# Substitutions in a minibinder against Gloeobacter Gsr4240

The starting design is a 63-residue minibinder that lays its first helix across the Gsr4240 protein of Gloeobacter and pairs a short strand with a target strand.

Target sequence: MAGVAIFWAPTALEDLAALRANYPASYPEVKSKALSRLEAVLGNLAVFPDMGRPGSIEGTREFAISGTPFVLVYRREPQRLVVLAVRDGRMDPQAQ

Starting binder sequence: SAEERAQIAYDIAYLKVMLRRRGVPLEAIPLPSADPEEFQREIDEGVEEIEAIVEAEEAEAAQ

The predicted pose of the binder on its target:
């Protein structure tokens, strides 16, 4: 089961720092934090990109990262998925 | 900062390894304006480290 390639917008890389608590760059730490949940969401969306709800910006979609307060904002393109943001859903006025 | 860059590079390395194992390539990582070659090297080194750890875990679990 192959998924589409994932691309990152530059501002979305900076959002990774906000997703994580400050922790060492090591495998046990990164696996035990919110990053493994982000990985699972990305893997599923790469195969089923329409699972997210339509976002507030035309052409974007959103999917909650379960077990965290964060929401993945992405754009589906014909042959790739572009990660636009990872934001705190508690701060989003549109969040329900 | 160099520490924040290294932490982000390791996060990306983790995502690359784990997503690749699901058949999902992680492509086109934006490079920082400062030290883009170091960022890429940090990613590559993290990928090698994480790949080795994951392979060892799978071999142990298969016993």
């Amino acid at each position: 089961m192959a998924g589409v390639a994932i691309f990152w917008a530059p501002t979305a890389l900076e959002d990774l720092a906000a997703l994580r608590a400050n922790y060492p760059a090591s495998y046990p730490e990164v696996k035990s934090k919110a990053l493994s949940r982000l990985e699972a969401v990305l893997g599923n969306l790469a195969v089923f990109p329409d699972m997210g709800r339509p976002g507030s910006i035309e052409g974007t979609r959103e999917f909650a990262i379960s077990g965290t307060p964060f929401v993945l904002v992405y754009r589906r393109e014909p042959q790739r998925l572009v990660v636009l943001a990872v934001r705190d859903g508690r701060m989003d006025p549109q969040a329900q | 900062s160099a520490e924040e860059r290294a932490q982000i590079a390791y996060d990306i390395a983790y995502l690359k390894v784990m997503l690749r194992r699901r058949g999902v390539p992680l492509e086109a990582i934006p490079l920082p304006s400062a030290d883009p070659e170091e960022f890429q090297r940090e990613i590559d080194e993290g990928v090698e480290e994480i790949e080795a750890i994951v392979e060892a875990e799978e071999a142990e679990a298969a016993q």

On the binder's first helix, I12, L15 and L19 meet target leucines, while D11 and R22 form salt bridges with target R20 and E39. The binder's strand hydrogen-bonds to the backbone of target I6, and its second helix rests on target Y27.

All structures and binding effects here are computed, not measured. Each design makes substitutions in the parent sequence, meaning the best binder so far.

## 1. D11->Y/E27->W

Should D11->Y/E27->W bind the target worse than the parent sequence?

Result: No, predicted binding is about the same, and the parent stays. On the first helix, Y11 trades the salt bridge with target R20 for wider packing and a hydrogen bond to the backbone of target Y23. W27 maintains the strand pairing. Gains and losses may cancel.

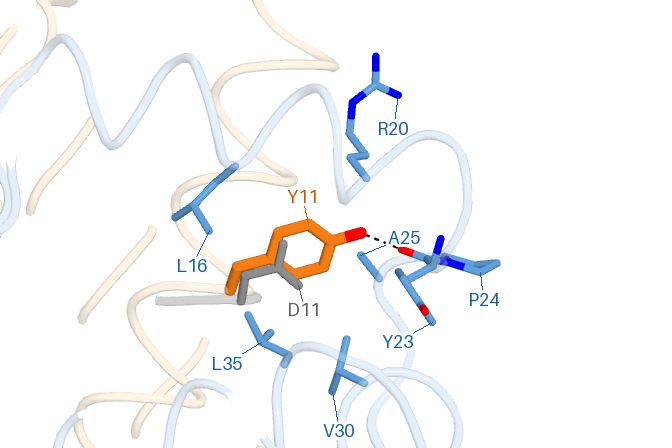
D11->Y near target L16, R20, Y23, V30 and L35, with the old side chain gray, the new one orange and target residues blue. Only one of the repeated predictions is pictured each time, with dashes for its possible hydrogen bonds; a bond that most other predictions lack is treated as absent in the text.

## 2. P30->N

If the P30->N variant were made, would it lose grip on the target?

Result: No, its modelled grip stays about the same, and it is not kept. The loop proline lies against target W8, P10 and L13, whereas asparagine only grazes the last two. New packing by binder I29 and P32 may compensate.

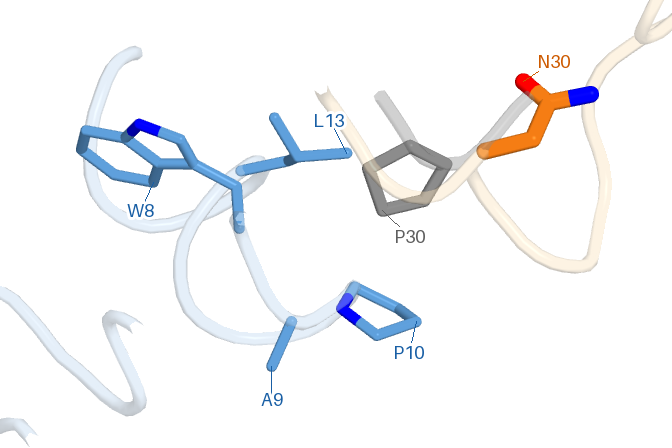
P30->N beside target W8, A9, P10 and L13.

## 3. Y10->R/L31->K

Does Y10->R/L31->K bring about stronger binding?

Result: Yes, stronger binding is predicted, and this becomes the parent sequence. Helix position 10 gives up target S26, Y27 and V30 without finding a steady partner. In the binder's loop, K31 reaches target P10, where leucine had no lasting contact. These contacts do not readily explain the gain, and neither substitution can be credited alone.

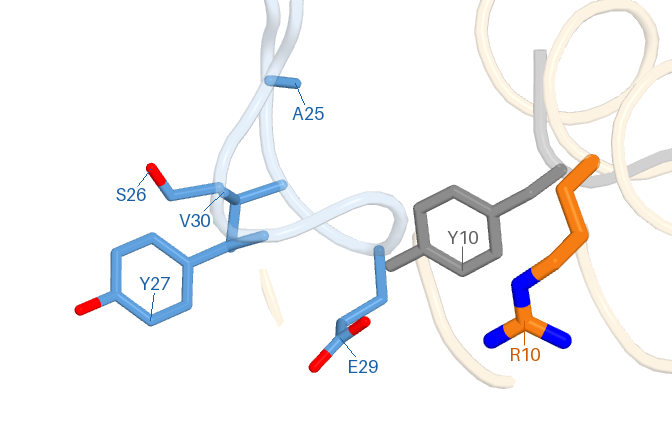
Y10->R near target S26, Y27, E29 and V30.

## 4. E4->L/K31->Y

How would you characterise the effect of E4->L/K31->Y?

Result: Neutral: computed binding is essentially unaltered, so the parent stands. Helix position 4 only brushes target A17 with either side chain. Loop position 31 moves from target P10 to L13, apparently an even trade.

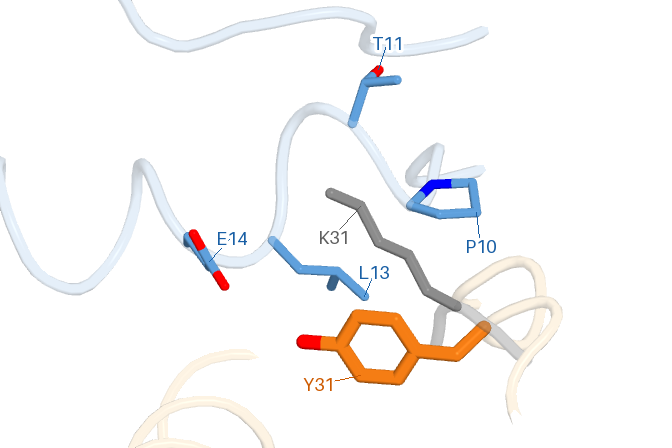
K31->Y beside target P10, L13 and E14.

## 5. L26->M/E27->D

Would you expect L26->M/E27->D to loosen the binder's hold?

Result: No, the predicted hold is much the same, and neither substitution is kept. On the strand, M26 still meets target I6 and adds target W8. D27 retains the backbone hydrogen bonds to both, which plausibly need no particular side chain.

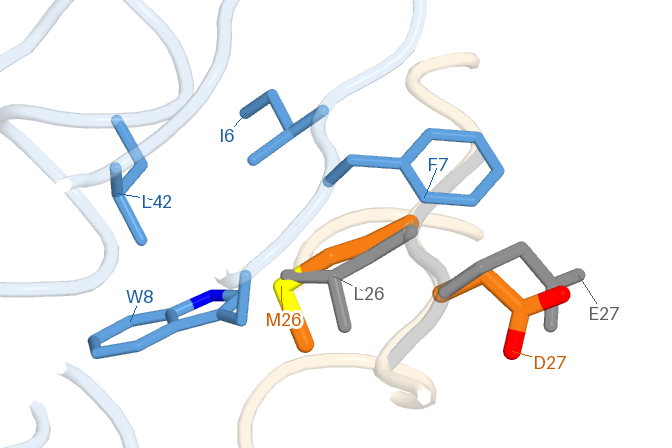
L26->M/E27->D with target I6, F7, W8 and L42.

## 6. I8->D/L19->H

Should I8->D/L19->H bind worse than the parent sequence?

Result: Yes, it is predicted to bind far worse and is discarded. In the parent's first helix, I8 covers target L13, and L19 lies against target E39 and L42. The variant cannot be placed reliably. Polar groups probably suit these leucine contacts poorly, though the two effects cannot be separated.

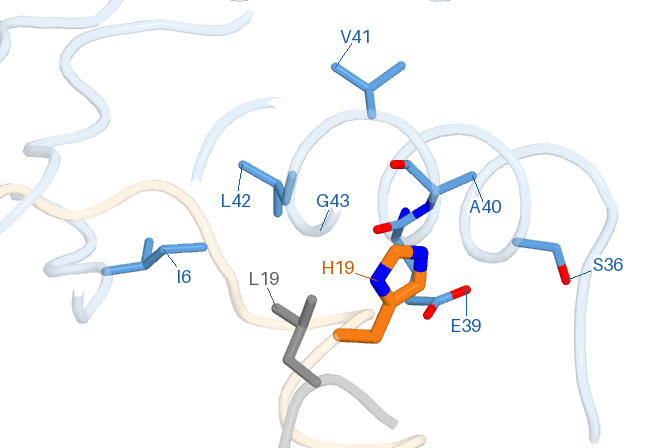
L19->H, laid onto the parent's pose, near target I6, E39, L42 and G43.

## 7. E4->R/P25->T

Would an E4->R/P25->T variant lose grip on the target?

Result: No, its modelled grip tightens, making it the new parent sequence. R4, early in the first helix, forms a salt bridge with target E14, which glutamate would tend to repel. T25 keeps the strand's backbone bond to target I6 but leaves target A5. The charge pair is a plausible cause, although it is not tested alone.

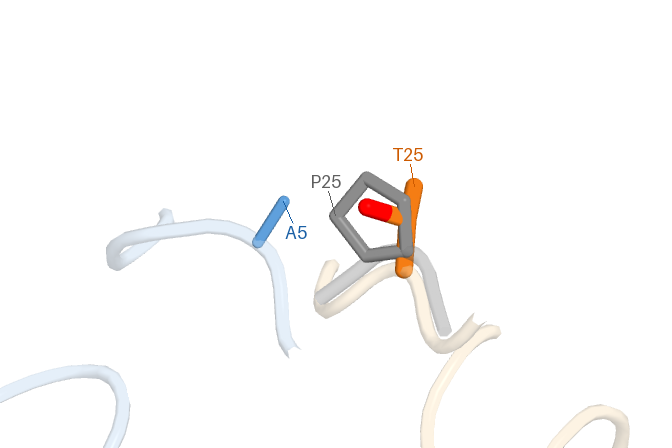
P25->T beside target A5.

## 8. I8->L

Does I8->L give stronger binding than the parent sequence?

Result: No, predicted binding weakens, so I8 stays. Leucine still touches target L13 but shifts from target E14 to L16. Binder R4 loses its packing against target E14, and binder I29 loses target F7 and its backbone bond to target W8. Isoleucine's shape at this helix position seems to support contacts beyond its own.

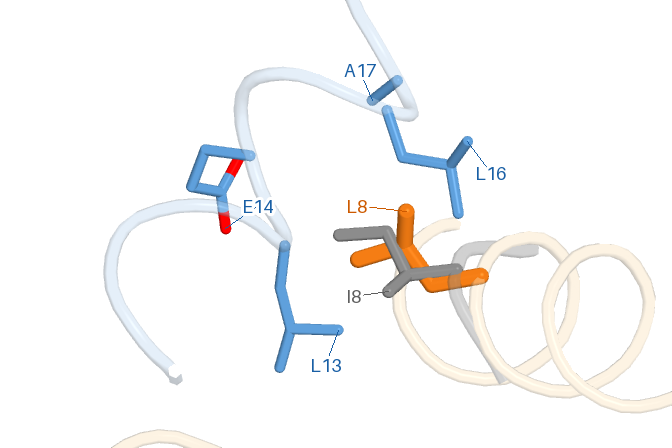
I8->L among target L13, E14, L16 and A17.

## 9. Q7->E/K16->I

What is the effect of Q7->E/K16->I on binding?

Result: Strongly unfavourable: computed binding suffers greatly, and the parent stays. Both positions lie on the first helix. E7 only skims target R20, against which glutamine rested, and position 16 has no stable contact before or after. Binder L15 loses target L42 amid other small shifts, but the contacts do not explain so large a drop.

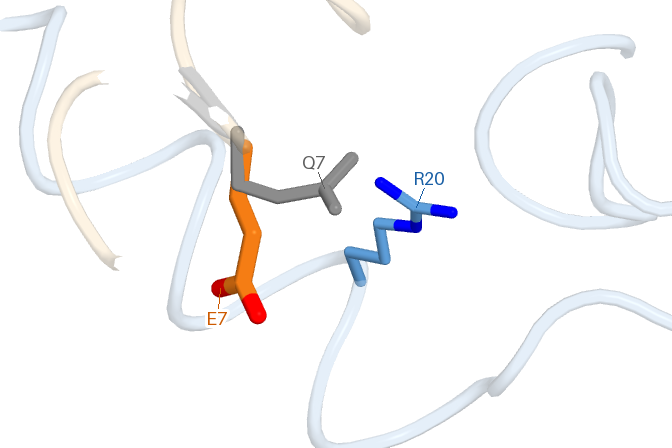
Q7->E beside target R20.

## 10. R22->H/L26->I

Would you expect R22->H/L26->I to loosen the hold on the target?

Result: Yes, the predicted hold loosens, and the pair is dropped. At the end of the first helix, the shorter, mostly uncharged histidine loses arginine's salt bridge with target E39. On the strand, I26 still meets target I6. The lost bridge is a plausible cause, but isoleucine's different branching could also matter.

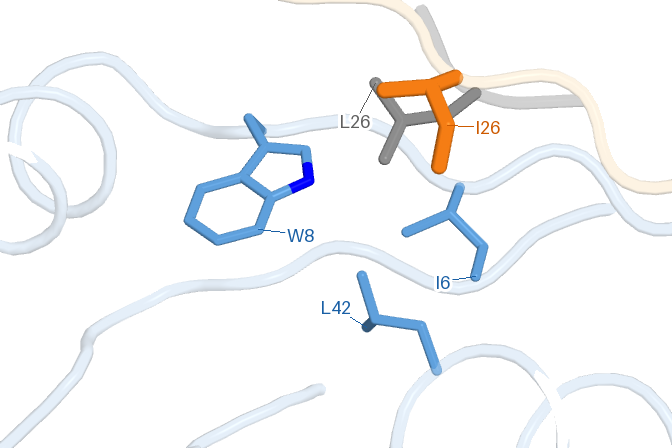
L26->I with target I6, W8 and L42.

## 11. Y14->E/L26->Q

Should Y14->E/L26->Q bind less well than the parent sequence?

Result: Yes, far less well in the prediction, so it is set aside. The parent's helix residue Y14 lies against target V30 and L35 and hydrogen-bonds to target S36, while strand residue L26 covers target I6. No dependable binding arrangement emerges for the variant. Placing polar groups at either hydrophobic contact, or both, is the likely cost.

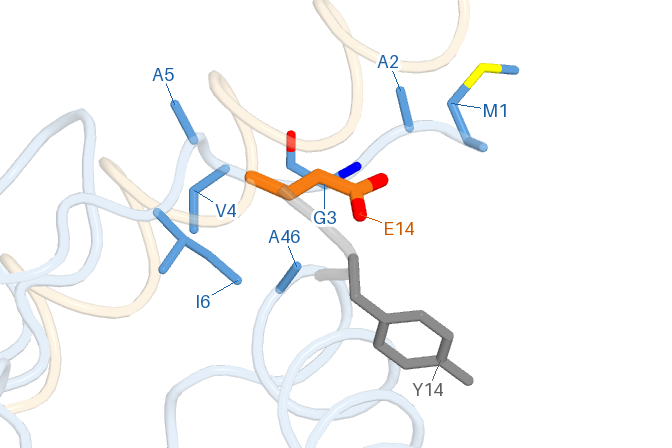
Y14->E, overlaid on the parent's pose, with target residues including V4, A5, I6 and A46.

## 12. A34->Y

If A34->Y were made, would the binder lose grip?

Result: No, its grip is expected to tighten, and this becomes the parent sequence. The loop alanine has no steady partner, whereas tyrosine reaches target L13. This lone substitution earns the credit, probably because the ring buries more of that leucine.

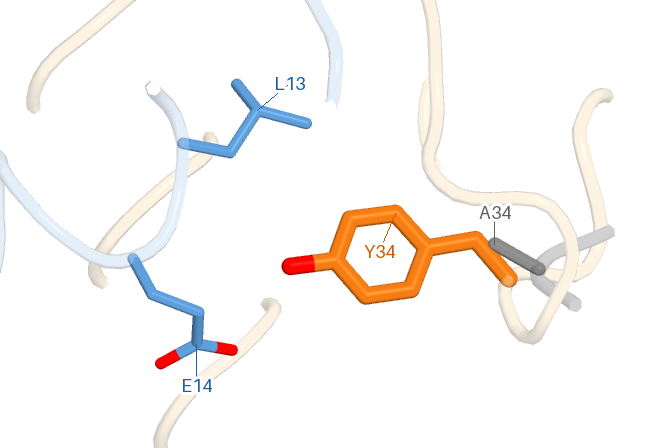
A34->Y beside target L13 and E14.

## 13. R5->M

Does R5->M bring about stronger binding?

Result: No, predicted binding roughly matches the parent's, and R5 stays. Neither side chain at this first-helix position steadily engages the target, which fits the lack of effect.

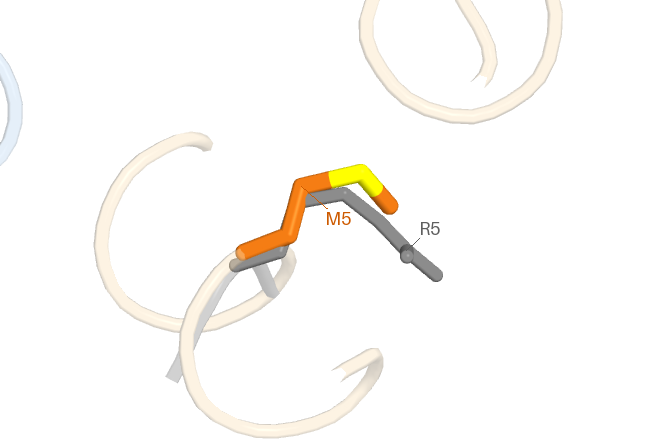
R5->M, with no target residue near enough to draw.

## 14. Q7->E/I53->L

How does Q7->E/I53->L affect binding?

Result: Neutrally: modelled binding hardly changes, and the parent stands. E7 forms a salt bridge with target R20, and L53 on the second helix grazes target V30. Possibly offsetting this, binder R10 loses a bridge it makes to target E29 in the current parent. Tolerance of E7 here casts suspicion on K16->I in design 9, although the backgrounds differ.

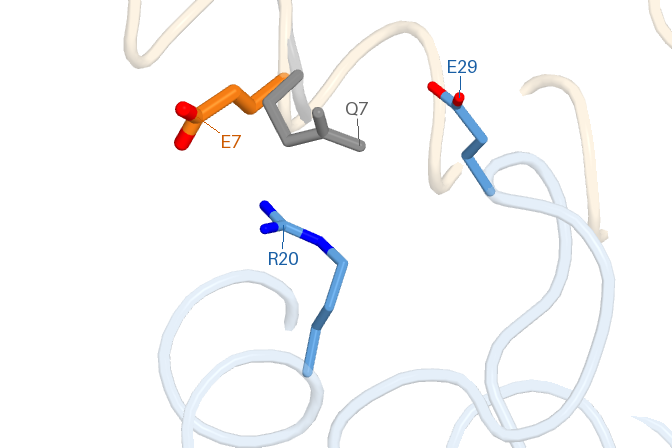
Q7->E with target R20 and E29.

## 15. R5->M/E57->A

Would you expect R5->M/E57->A to loosen the binder's hold?

Result: No, the computed hold is about the same, and neither substitution is kept. M5 again has no steady partner. Alanine on the second helix removes the salt bridge to target K31, suggesting that this bridge contributes little.

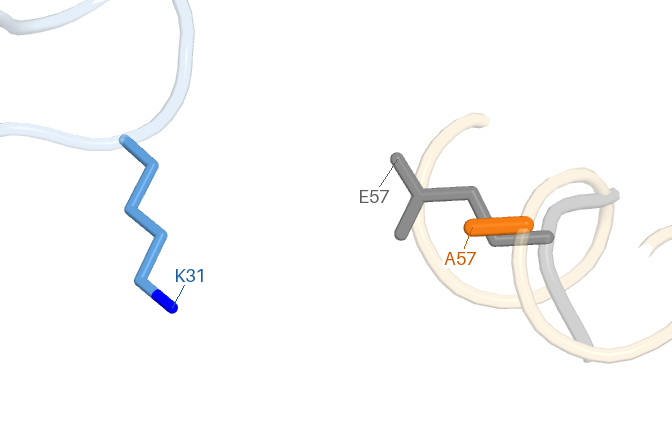
E57->A beside target K31.

## 16. L26->I/I29->V

Should L26->I/I29->V bind worse than the parent sequence?

Result: Yes, worse binding is predicted, so the parent stays. On the strand, I26 still touches target I6, while V29 keeps target W8 and P10 and adds target F7. New backbone bonds reach target V4, and the bridge to target E29 is lost, as it also is in neutral designs. The contacts leave the decline unexplained, though L26->I also features in the weaker design 10.

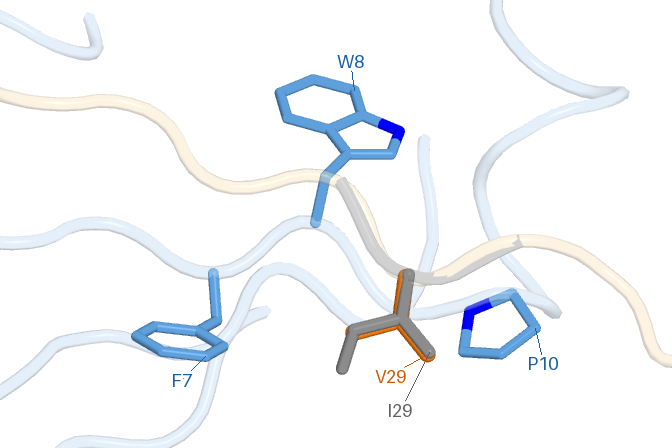
I29->V with target F7, W8 and P10.

## 17. Q7->D/T25->E

Would a Q7->D/T25->E variant lose grip on the target?

Result: No, its predicted grip stays about the same, and the parent is retained. D7 on the helix makes only glancing contact with target R20, while E25 preserves the strand's backbone bond to target I6. Both positions appear tolerant.

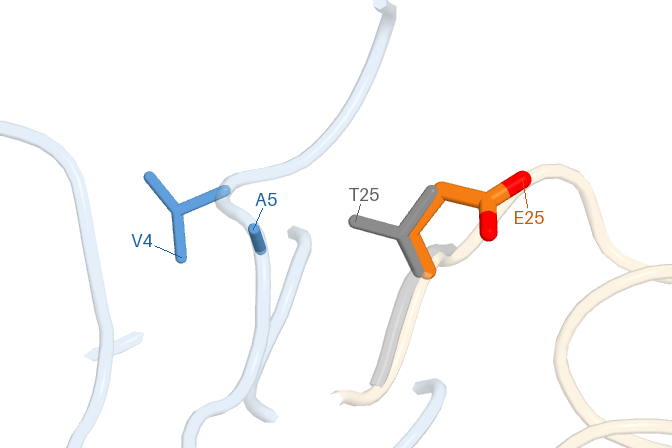
T25->E beside target V4 and A5.

## The final design and what the target wants

Design 12 is the best overall, carrying E4->R/Y10->R/P25->T/L31->K/A34->Y. It is predicted to bind far better than the start, with a confidently modelled interface.

Final binder sequence: SAERRAQIARDIAYLKVMLRRRGVTLEAIPKPSYDPEEFQREIDEGVEEIEAIVEAEEAEAAQ

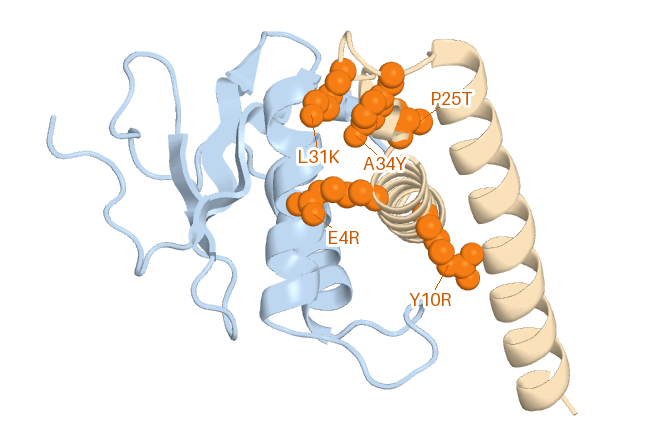
The final complex, with the target pale blue, the binder pale orange and side chains that differ from the start as orange spheres.

The predictions favor a hydrophobic helix face, with binder I8, I12, Y14, L15 and L19 covering target W8, L13, L16, V30, L35 and L42. Isoleucine does better than leucine at position 8, and a loop tyrosine at 34 adds cover for target L13.

Around this core, the favored design pairs opposite charges: binder R4 and K31 with target E14, binder D11 with target R20, and binder R22 with target E39. The bridges to target E29 and K31 appear dispensable, and D11 can give way to tyrosine. The binder's strand pairs with target I6 and W8 through its backbone, tolerating varied side chains at 25 and 27, with leucine or methionine at 26.

The predictions argue against polar replacements at binder positions 8, 14, 19 and 26, and against L26->I, R22->H and K16->I, although each of these warnings rests on paired substitutions.